The target is a DUF4189 domain-containing protein from Lysobacter.

Target sequence: MNVKVIIGFTVALLTLAGTAYAEGGCPQGFYPQNSPSVKSCIPFPSAGGGAVQTGPQWSSRWGAIAQDPTNGVLGAVANRDSKRAAQNDSIAECRSRGGANCKVELAYTNQCVVTIQGSTAIDNAQAPSIERATQIGMEACEKRGDADCHIYYKACSLPVRVR

Starting minibinder sequence: NKTIEEKIDEFFDKHPDAFGEQREKMKEAGLLEELASKLEKRGVSEEEMNRVANAMSEGLEPEIVGVLMLLLKFVAAQN

Predicted starting complex, target first:
């Protein structure tokens, strides 16, 4: 039962009180039809022309972590233009560090990642900030009962403004 | 069929810890309701969602823009 949905739509309708007649007895964006006595309003012909996009423009960023499961080697990259670029580059980084069978473990976008290393395993956590991702990863590592839970890797791949 | 706002509400019911502080900032600023309202009016094509996200992002921190863009991907996946 979602009462909030009904309330939200009601508020939006109340903001449309701008249809007061202006000069000639027509609402803004309309003009009166030929008449001394007939009020008939016609929209201007250019109404509905293409909307100009205003405001800032943002580009998504991607990161990825690859690992060789046989020796634990990690390759991690951030701030790539696409998921595929991040995945391919993470595999290349993993191989450059000595991984022979590198596989992508995680691809993420428009967030941050933290890798927490403990005595028996690692935990990868995603969140909008390093601080939150660290909390999530540390909690998981500590609940597992691992000793020496600590940050092994951290990065953000957040949107960048391009206009 | 569920409204876009109901879909977003269900996401957060299933993931109550998602996005932490950024979710709370967006809730307090009314950004979740604004996002749902604009997408209901304009549709959920990739181009319209990008226009909505860009229009809403004025003055926002990158972390919040990131959550906004992730919620757009979630909404798109519900088709």
């Amino acid at each position: 039962m979602n009462v909030k949905v009904i309330i939200g739509f009601t508020v939006a309708l109340l903001t449309l009180a701008g249809t007061a007649y202006a000069e000639g007895g027509c609402p803004q964006g309309f003009y009166p039809q030929n008449s001394p006595s007939v009020k008939s309003c016609i929209p201007f012909p250019s109404a509905g022309g293409g909307a100009v996009q205003t405001g800032p423009q943002w580009s998504s960023r991607w990161g990825a972590i690859a690992q060789d499961p046989t020796n634990g080697v990690l390759g991690a990259v951030a701030n790539r233009d696409s998921k595929r670029a991040a995945q391919n580059d993470s595999i290349a980084e993993c191989r450059s560090r000595g991984g022979a069978n590198c596989k992508v473990e995680l691809a993420y976008t428009n967030q941050c990642v933290v890798t927490i290393q403990g005595s028996t395993a690692i935990d990868n956590a995603q969140a909008p900030s390093i601080e939150r991702a660290t909390q999530i990863g540390m909690e998981a590592c500590e609940k597992r009962g691992d000793a020496d839970c600590h940050i092994y890797y951290k990065a953000c791949s957040l949107p960048v403004r391009v206009r | 069929n569920k409204t876009i706002e109901e879909k977003i509400d269900e996401f957060f019911d299933k993931h109550p810890d998602a996005f932490g502080e950024q979710r709370e900032k967006m809730k307090e600023a009314g950004l979740l309701e604004e996002l749902a309202s604009k997408l209901e009016k304009r549709g959920v094509s990739e181009e319209e969602m990008n226009r909505v996200a860009n229009a809403m992002s004025e003055g926002l921190e990158p972390e919040i823009v990131g959550v906004l863009m992730l919620l757009l991907k979630f909404v798109a996946a519900q088709n």

All structures and binding outcomes here are computed, and none is an experimental finding.

## Trial 1: E63L

Problem: Is E63L good or bad for predicted binding?

Solution: Very bad. Glu63, in the binder's fifth helix, rests against the target's loop residues Pro128 and Leu158. Leucine looks like a natural partner for these nonpolar neighbours, yet the variant has no reliable placement on the target. Glutamate may supply something beyond nonpolar contact.

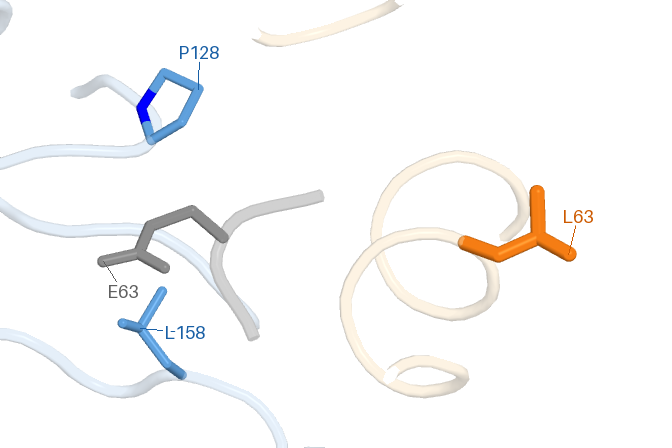
E63L overlaid on the earlier pose near target Pro128 and Leu158, with the old side chain gray, the new one orange and target residues blue. These views use one predicted model apiece and draw its polar contacts as dashes; a bond that most other predictions lack is treated as absent in the text.

## Trial 2: P62R

Problem: What would you expect from applying P62R to the binder?

Solution: Expect much weaker binding. Pro62, early in the fifth helix, touches the target's Trp58 and Leu158. With arginine, the binder's position becomes uncertain. A long, charged side chain may be a poor substitute for a compact ring that also stiffens the backbone.

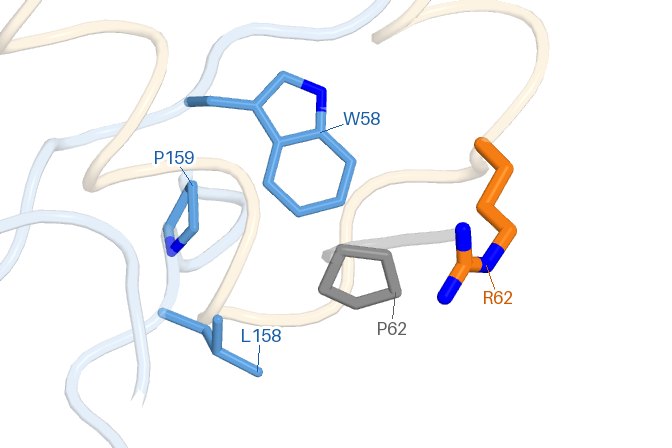
P62R overlaid on the earlier pose near target Trp58, Leu158 and Pro159.

## Trial 3: E63A

Problem: Does E63A undermine what the running best does well?

Solution: Yes, predicted binding falls sharply. Alanine removes the charge and most of the side chain that meets the target's Pro128 and Leu158, and no convincing complex emerges. Since the larger leucine also fares badly, lost bulk is unlikely to be the whole explanation.

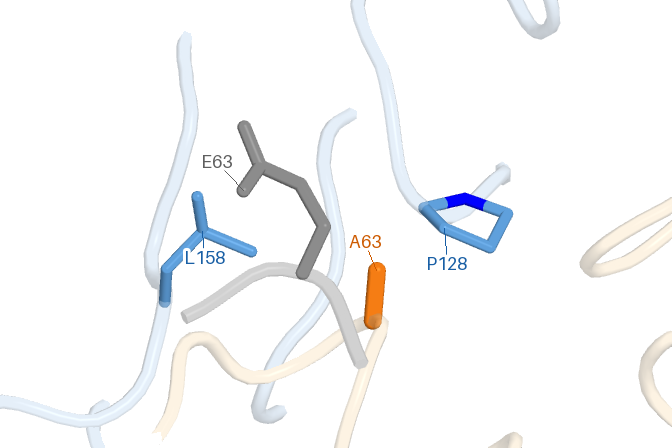
E63A overlaid on the earlier pose near target Pro128 and Leu158.

## Trial 4: G66R

Problem: Is the G66R variant predicted to bind more tightly than the running best?

Solution: No, far more weakly. Gly66, in the fifth helix, only grazes the target's Asn110 and Pro159. The arginine variant finds no dependable pose, perhaps because the helix lies too close to the target here to admit such a long side chain.

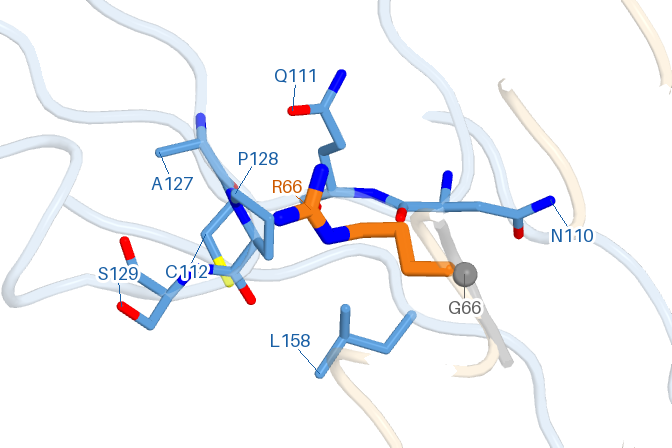
G66R overlaid on the earlier pose among target residues including Asn110, Gln111, Pro128 and Leu158.

## Trial 5: E63M

Problem: How does E63M change predicted affinity?

Solution: It lowers it greatly. Methionine is flexible and has roughly glutamate's reach, so it could in principle cover the target's Pro128 and Leu158. Still, the binder cannot be placed with confidence. The shared loss of the carboxylate may explain the results at this position, although the contacts show no charged partner for it.

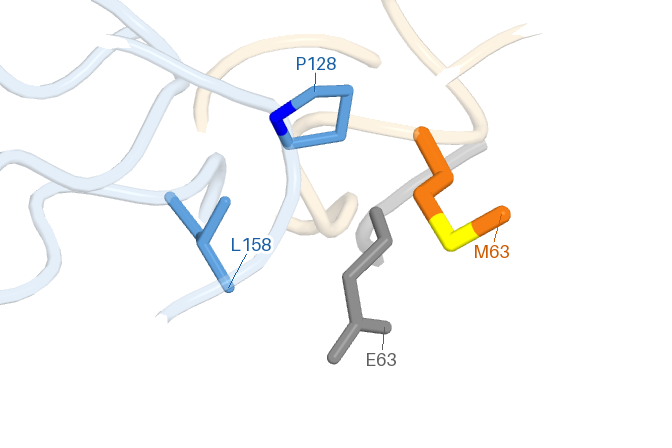
E63M overlaid on the earlier pose near target Pro128 and Leu158.

## Trial 6: P62G

Problem: Would the binder be expected to bind better or worse after P62G?

Solution: Worse, though the drop is less severe than with arginine. Glycine has no side chain to offer the target's Trp58 and Leu158, and the pose is again uncertain. Both replacements give up proline's rigidity, which may help shape the start of the helix.

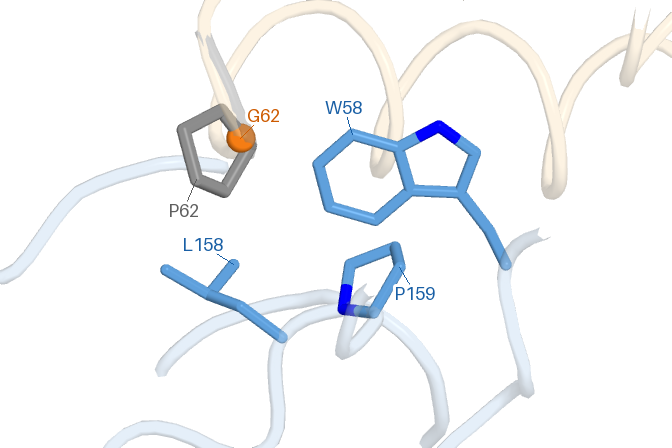
P62G overlaid on the earlier pose near target Trp58, Leu158 and Pro159.

## Trial 7: K73F

Problem: Does K73F help or hurt predicted binding?

Solution: It hurts badly. Lys73, farther along the fifth helix, makes only glancing contact with the target's strand residues Trp62 and Thr109. An aromatic ring might seem suited to a tryptophan neighbour, but the variant has no well-defined pose. Those faint contacts do not explain so large a loss.

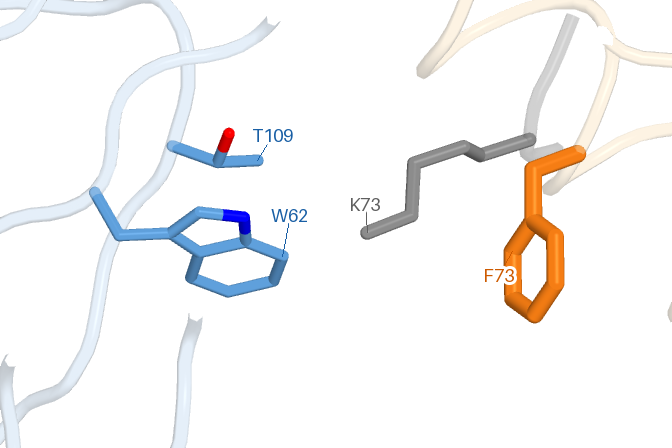
K73F overlaid on the earlier pose near target Trp62 and Thr109.

## Trial 8: V65A

Problem: What would you expect if the binder carried V65A?

Solution: Expect a large loss of binding. Val65, in the fifth helix, sits against the target's Trp58 and Pro159. Trimming it to alanine leaves no trustworthy pose, probably because a single methyl group covers too little of the tryptophan ring.

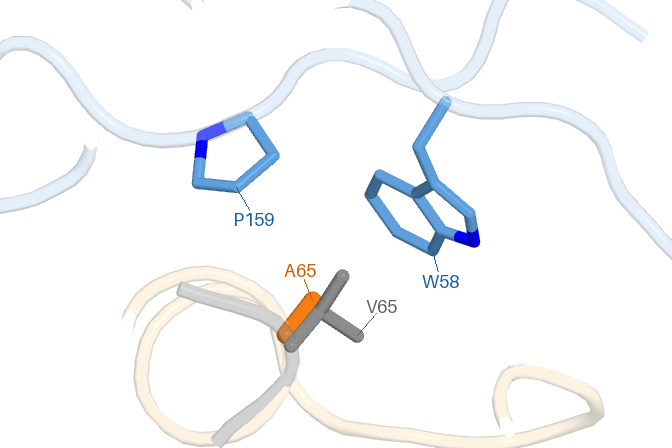
V65A overlaid on the earlier pose near target Trp58 and Pro159.

## Trial 9: G66A

Problem: Does G66A undermine the running best's hold on the target?

Solution: No, it builds on it, with a large predicted gain. Where glycine only brushes the target's Asn110 and Pro159, alanine nestles against both. Its methyl group plausibly fills a gap too small for arginine, and alanine also favours a helix more than glycine does.

The pose shifts as well. In the binder's second helix, Asp17 gains contact with the target's Ile136, Ala18 with Ala127, and Phe19 with Gln111. Meanwhile the binder's Pro62 leaves the target's Trp58 and Leu158, and Glu63 also loses Leu158. G66A is carried forward in the new running best.

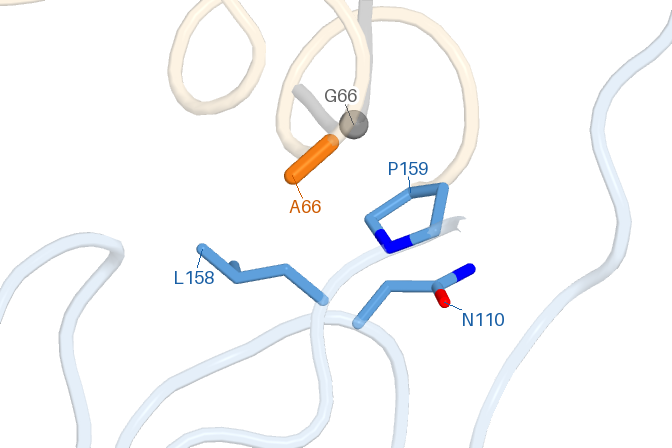
G66A near target Asn110, Leu158 and Pro159, with the old binder overlaid on the new pose.

## Trial 10: L70Y

Problem: Should the L70Y variant bind more tightly than the running best?

Solution: No, predicted binding is much weaker. Leu70, a helical turn beyond Ala66, lies against the target's strand residues Asn110 and Gln111. Tyrosine could offer these amides a hydrogen bond, but no reliable complex results. Its longer, rigid ring may not fit where leucine does.

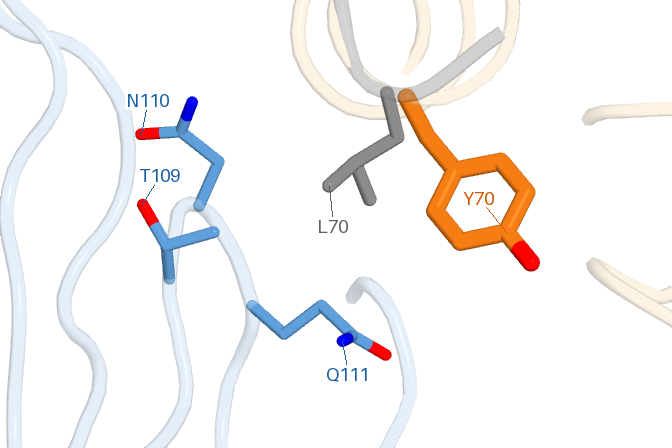
L70Y overlaid on the earlier pose near target Thr109, Asn110 and Gln111.

## Trial 11: E58K

Problem: What does E58K do to predicted affinity?

Solution: It lowers it sharply. Glu58, in the binder's loop before the fifth helix, touches the target's Pro56. Lysine reverses the charge and leaves the pose unresolved. The target's Arg161 is nearby, so trading attraction for repulsion is a plausible cause.

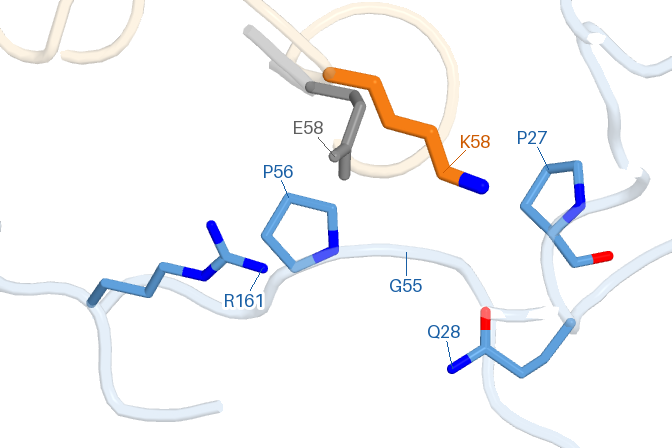
E58K overlaid on the earlier pose among target residues including Gly55, Pro56 and Arg161.

## Trial 12: R42I

Problem: Is binding predicted to be better or worse after R42I?

Solution: Far worse. Arg42, in the binder's third helix, has no persistent contact with the target, yet the isoleucine variant cannot be positioned reliably. The contacts offer no explanation, though an effect on the binder's own fold is possible.

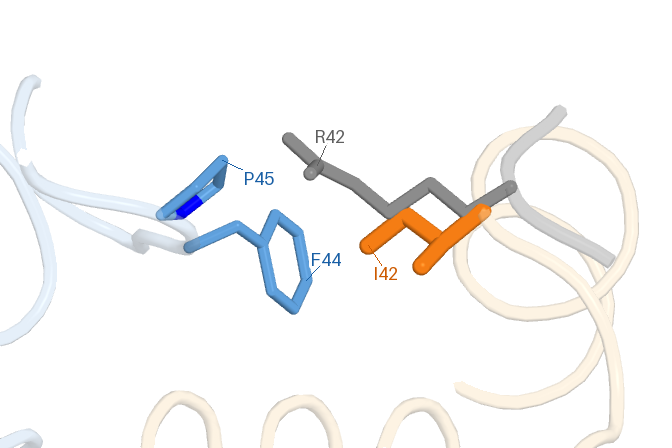
R42I overlaid on the earlier pose, with target Phe44 and Pro45.

## Trial 13: R51Y

Problem: Is R51Y good or bad for binding?

Solution: Very bad, by prediction. Arg51, in the fourth helix, touches the target's Gln53 in the starting design but has no lasting partner in the running best. With tyrosine, the whole placement becomes doubtful. Again, direct contacts do not account for the result.

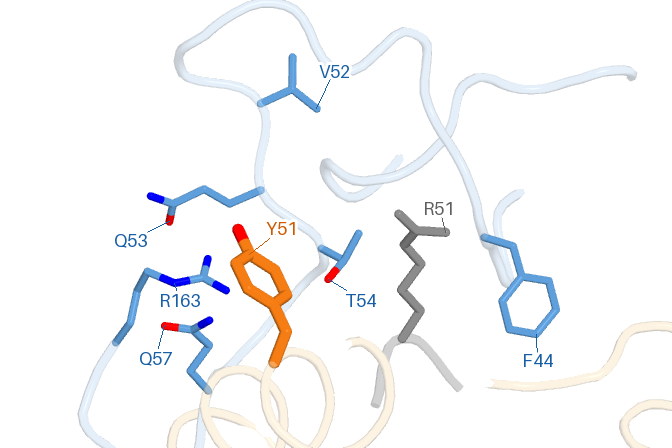
R51Y overlaid on the earlier pose among target residues including Val52, Gln53, Thr54 and Gln57.

## Trial 14: D17Q

Problem: What would you expect D17Q to do against the target?

Solution: Expect stronger binding. Asp17, in the second helix, leans on Ile136 in a target helix. Glutamine keeps that contact and adds a hydrogen bond to the target's Glu139. The likely reason is that it reaches one carbon farther and replaces a negative charge, which would repel glutamate, with an amide that can donate a hydrogen bond. D17Q joins G66A in the running best.

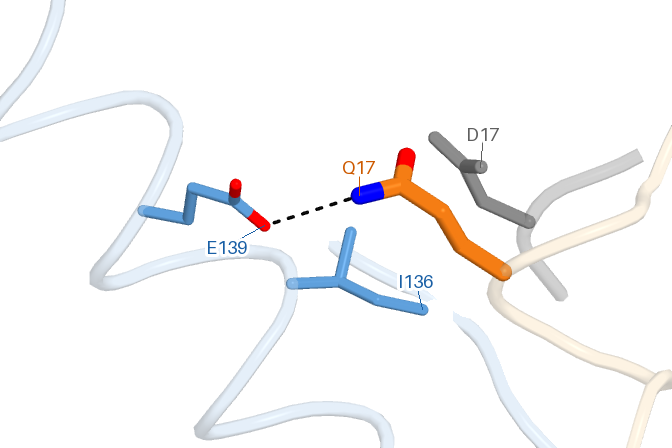
D17Q beside target Ile136 and Glu139.

## Trial 15: E63H

Problem: Does E63H undermine what the running best has achieved?

Solution: Yes, predicted binding is far weaker. Glu63 now touches only the target's Pro128. Histidine keeps that contact, hydrogen bonds to the backbone of Pro128 and reaches the target's Leu158. Farther along the helix, however, the binder's Met69 loses the target's Trp58, and Leu70 loses Asn110. Those losses may outweigh the local gains, and like every replacement tried here, histidine also gives up the negative charge.

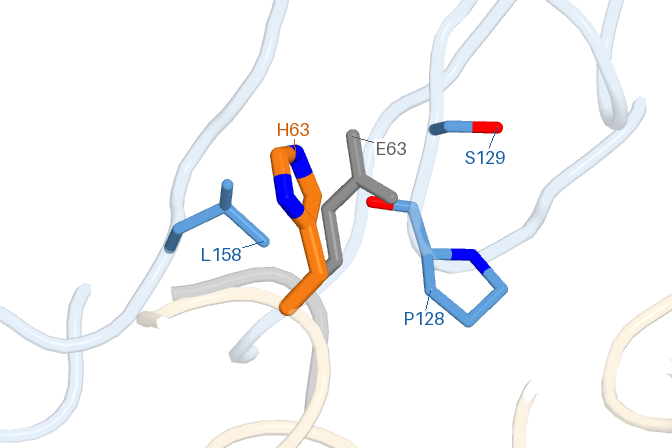
E63H beside target Pro128, Ser129 and Leu158.

## Trial 16: Q17W

Problem: Does the Q17W variant bind more tightly than the running best?

Solution: No, it is predicted to bind much more weakly. Tryptophan still touches the target's Ile136, and a backbone hydrogen bond forms with the target's Arg132, but the bond to Glu139 disappears and the pose shifts. The bulky ring seems a poor exchange for glutamine's well-placed amide.

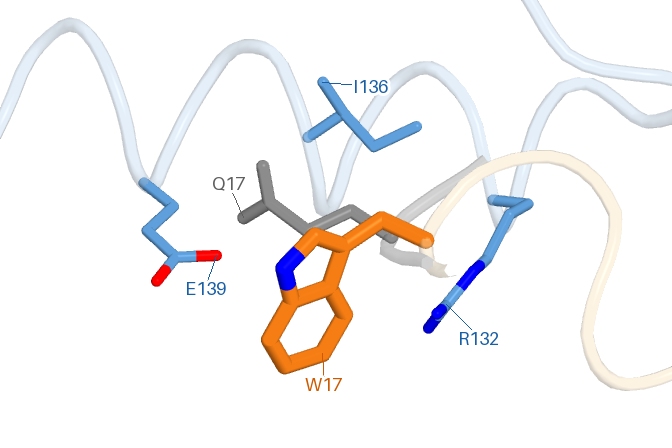
Q17W beside target Arg132, Ile136 and Glu139.

## Trial 17: V65R

Problem: How does V65R affect predicted affinity?

Solution: It leaves it about the same. Valine touches the target's Trp58 and Pro159, while arginine keeps only Trp58. The hydrogen bonding also changes hands: the binder's Ser57 loses its bond to Trp58, and Asn54 gains one to that residue's backbone. Arginine's long side chain can presumably cover the ring in a way alanine cannot. With no clear gain, the running best keeps valine.

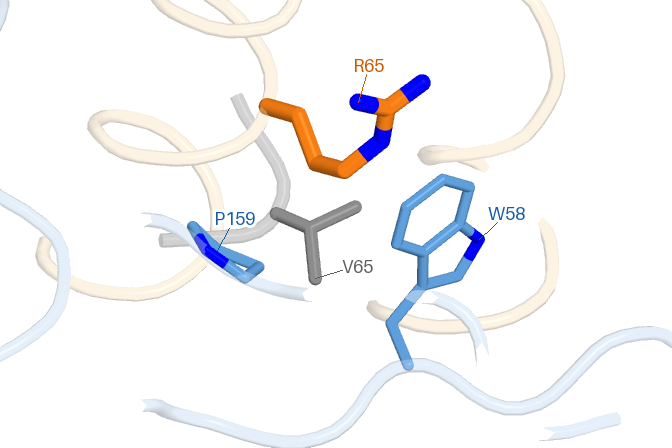
V65R beside target Trp58 and Pro159.

## Trial 18: A66W

Problem: Would you predict better or worse binding after A66W?

Solution: Much worse. Ala66 fits against the target's Asn110 and Pro159, and with tryptophan there is no credible pose. Together with the arginine result, this suggests room for a methyl group but not for a large side chain.

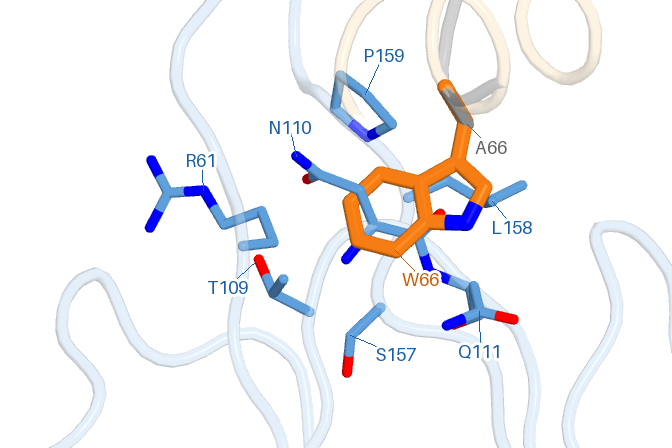
A66W overlaid on the earlier pose among target residues including Asn110, Gln111, Leu158 and Pro159.

## What this target wants

The best design overall carries G66A and D17Q. It is predicted to bind far better than the starting design, with a confidently modelled interface.

Final sequence: NKTIEEKIDEFFDKHPQAFGEQREKMKEAGLLEELASKLEKRGVSEEEMNRVANAMSEGLEPEIVAVLMLLLKFVAAQN

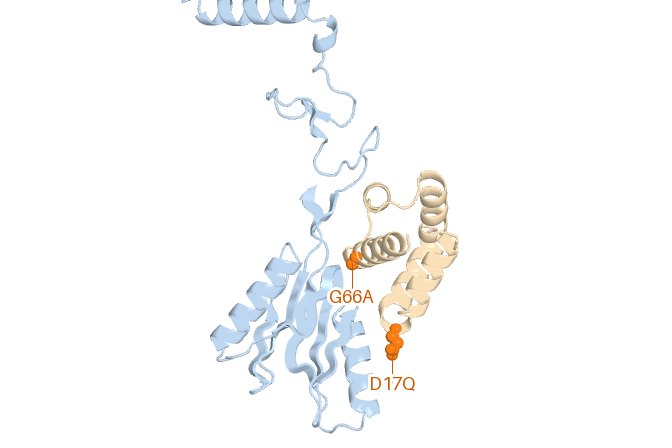
The whole final complex, with the target pale blue, the binder pale orange and the side chains that differ from the start as orange spheres.

The predictions favour a closely fitted fifth helix. Binder position 66 does best with alanine against the target's Asn110 and Pro159. Position 65 needs enough side chain to cover the target's Trp58, which valine and arginine both provide. Leucine suits position 70, beside the target's Asn110 and Gln111. The binder's Met69 adds contacts with the target's Trp58, Ser60 and Pro159, and Val67 with Pro128. At position 63, glutamate beats every alternative tried, despite its nonpolar neighbour.

In the second helix, the predictions favour glutamine at position 17, touching the target's Ile136 and hydrogen bonding to Glu139. The binder's Ala18 meets the target's Ala127, while Phe19 and Gln22 gather around the target's Pro128. Elsewhere, the binder's Ser57 hydrogen bonds to the target's Trp58, and Asn54 and Glu58 touch the target's Pro56. Position 58 appears to want a negative charge, since its glutamate forms a salt bridge with the target's Arg161 in the final model.

The predictions argue against large side chains at binder position 66, aromatic rings at 17, 70 and 73, alanine at 65 and charge reversal at 58. They also favour keeping the binder's Arg42, Arg51 and Pro62, even though none has a steady target contact in the final design.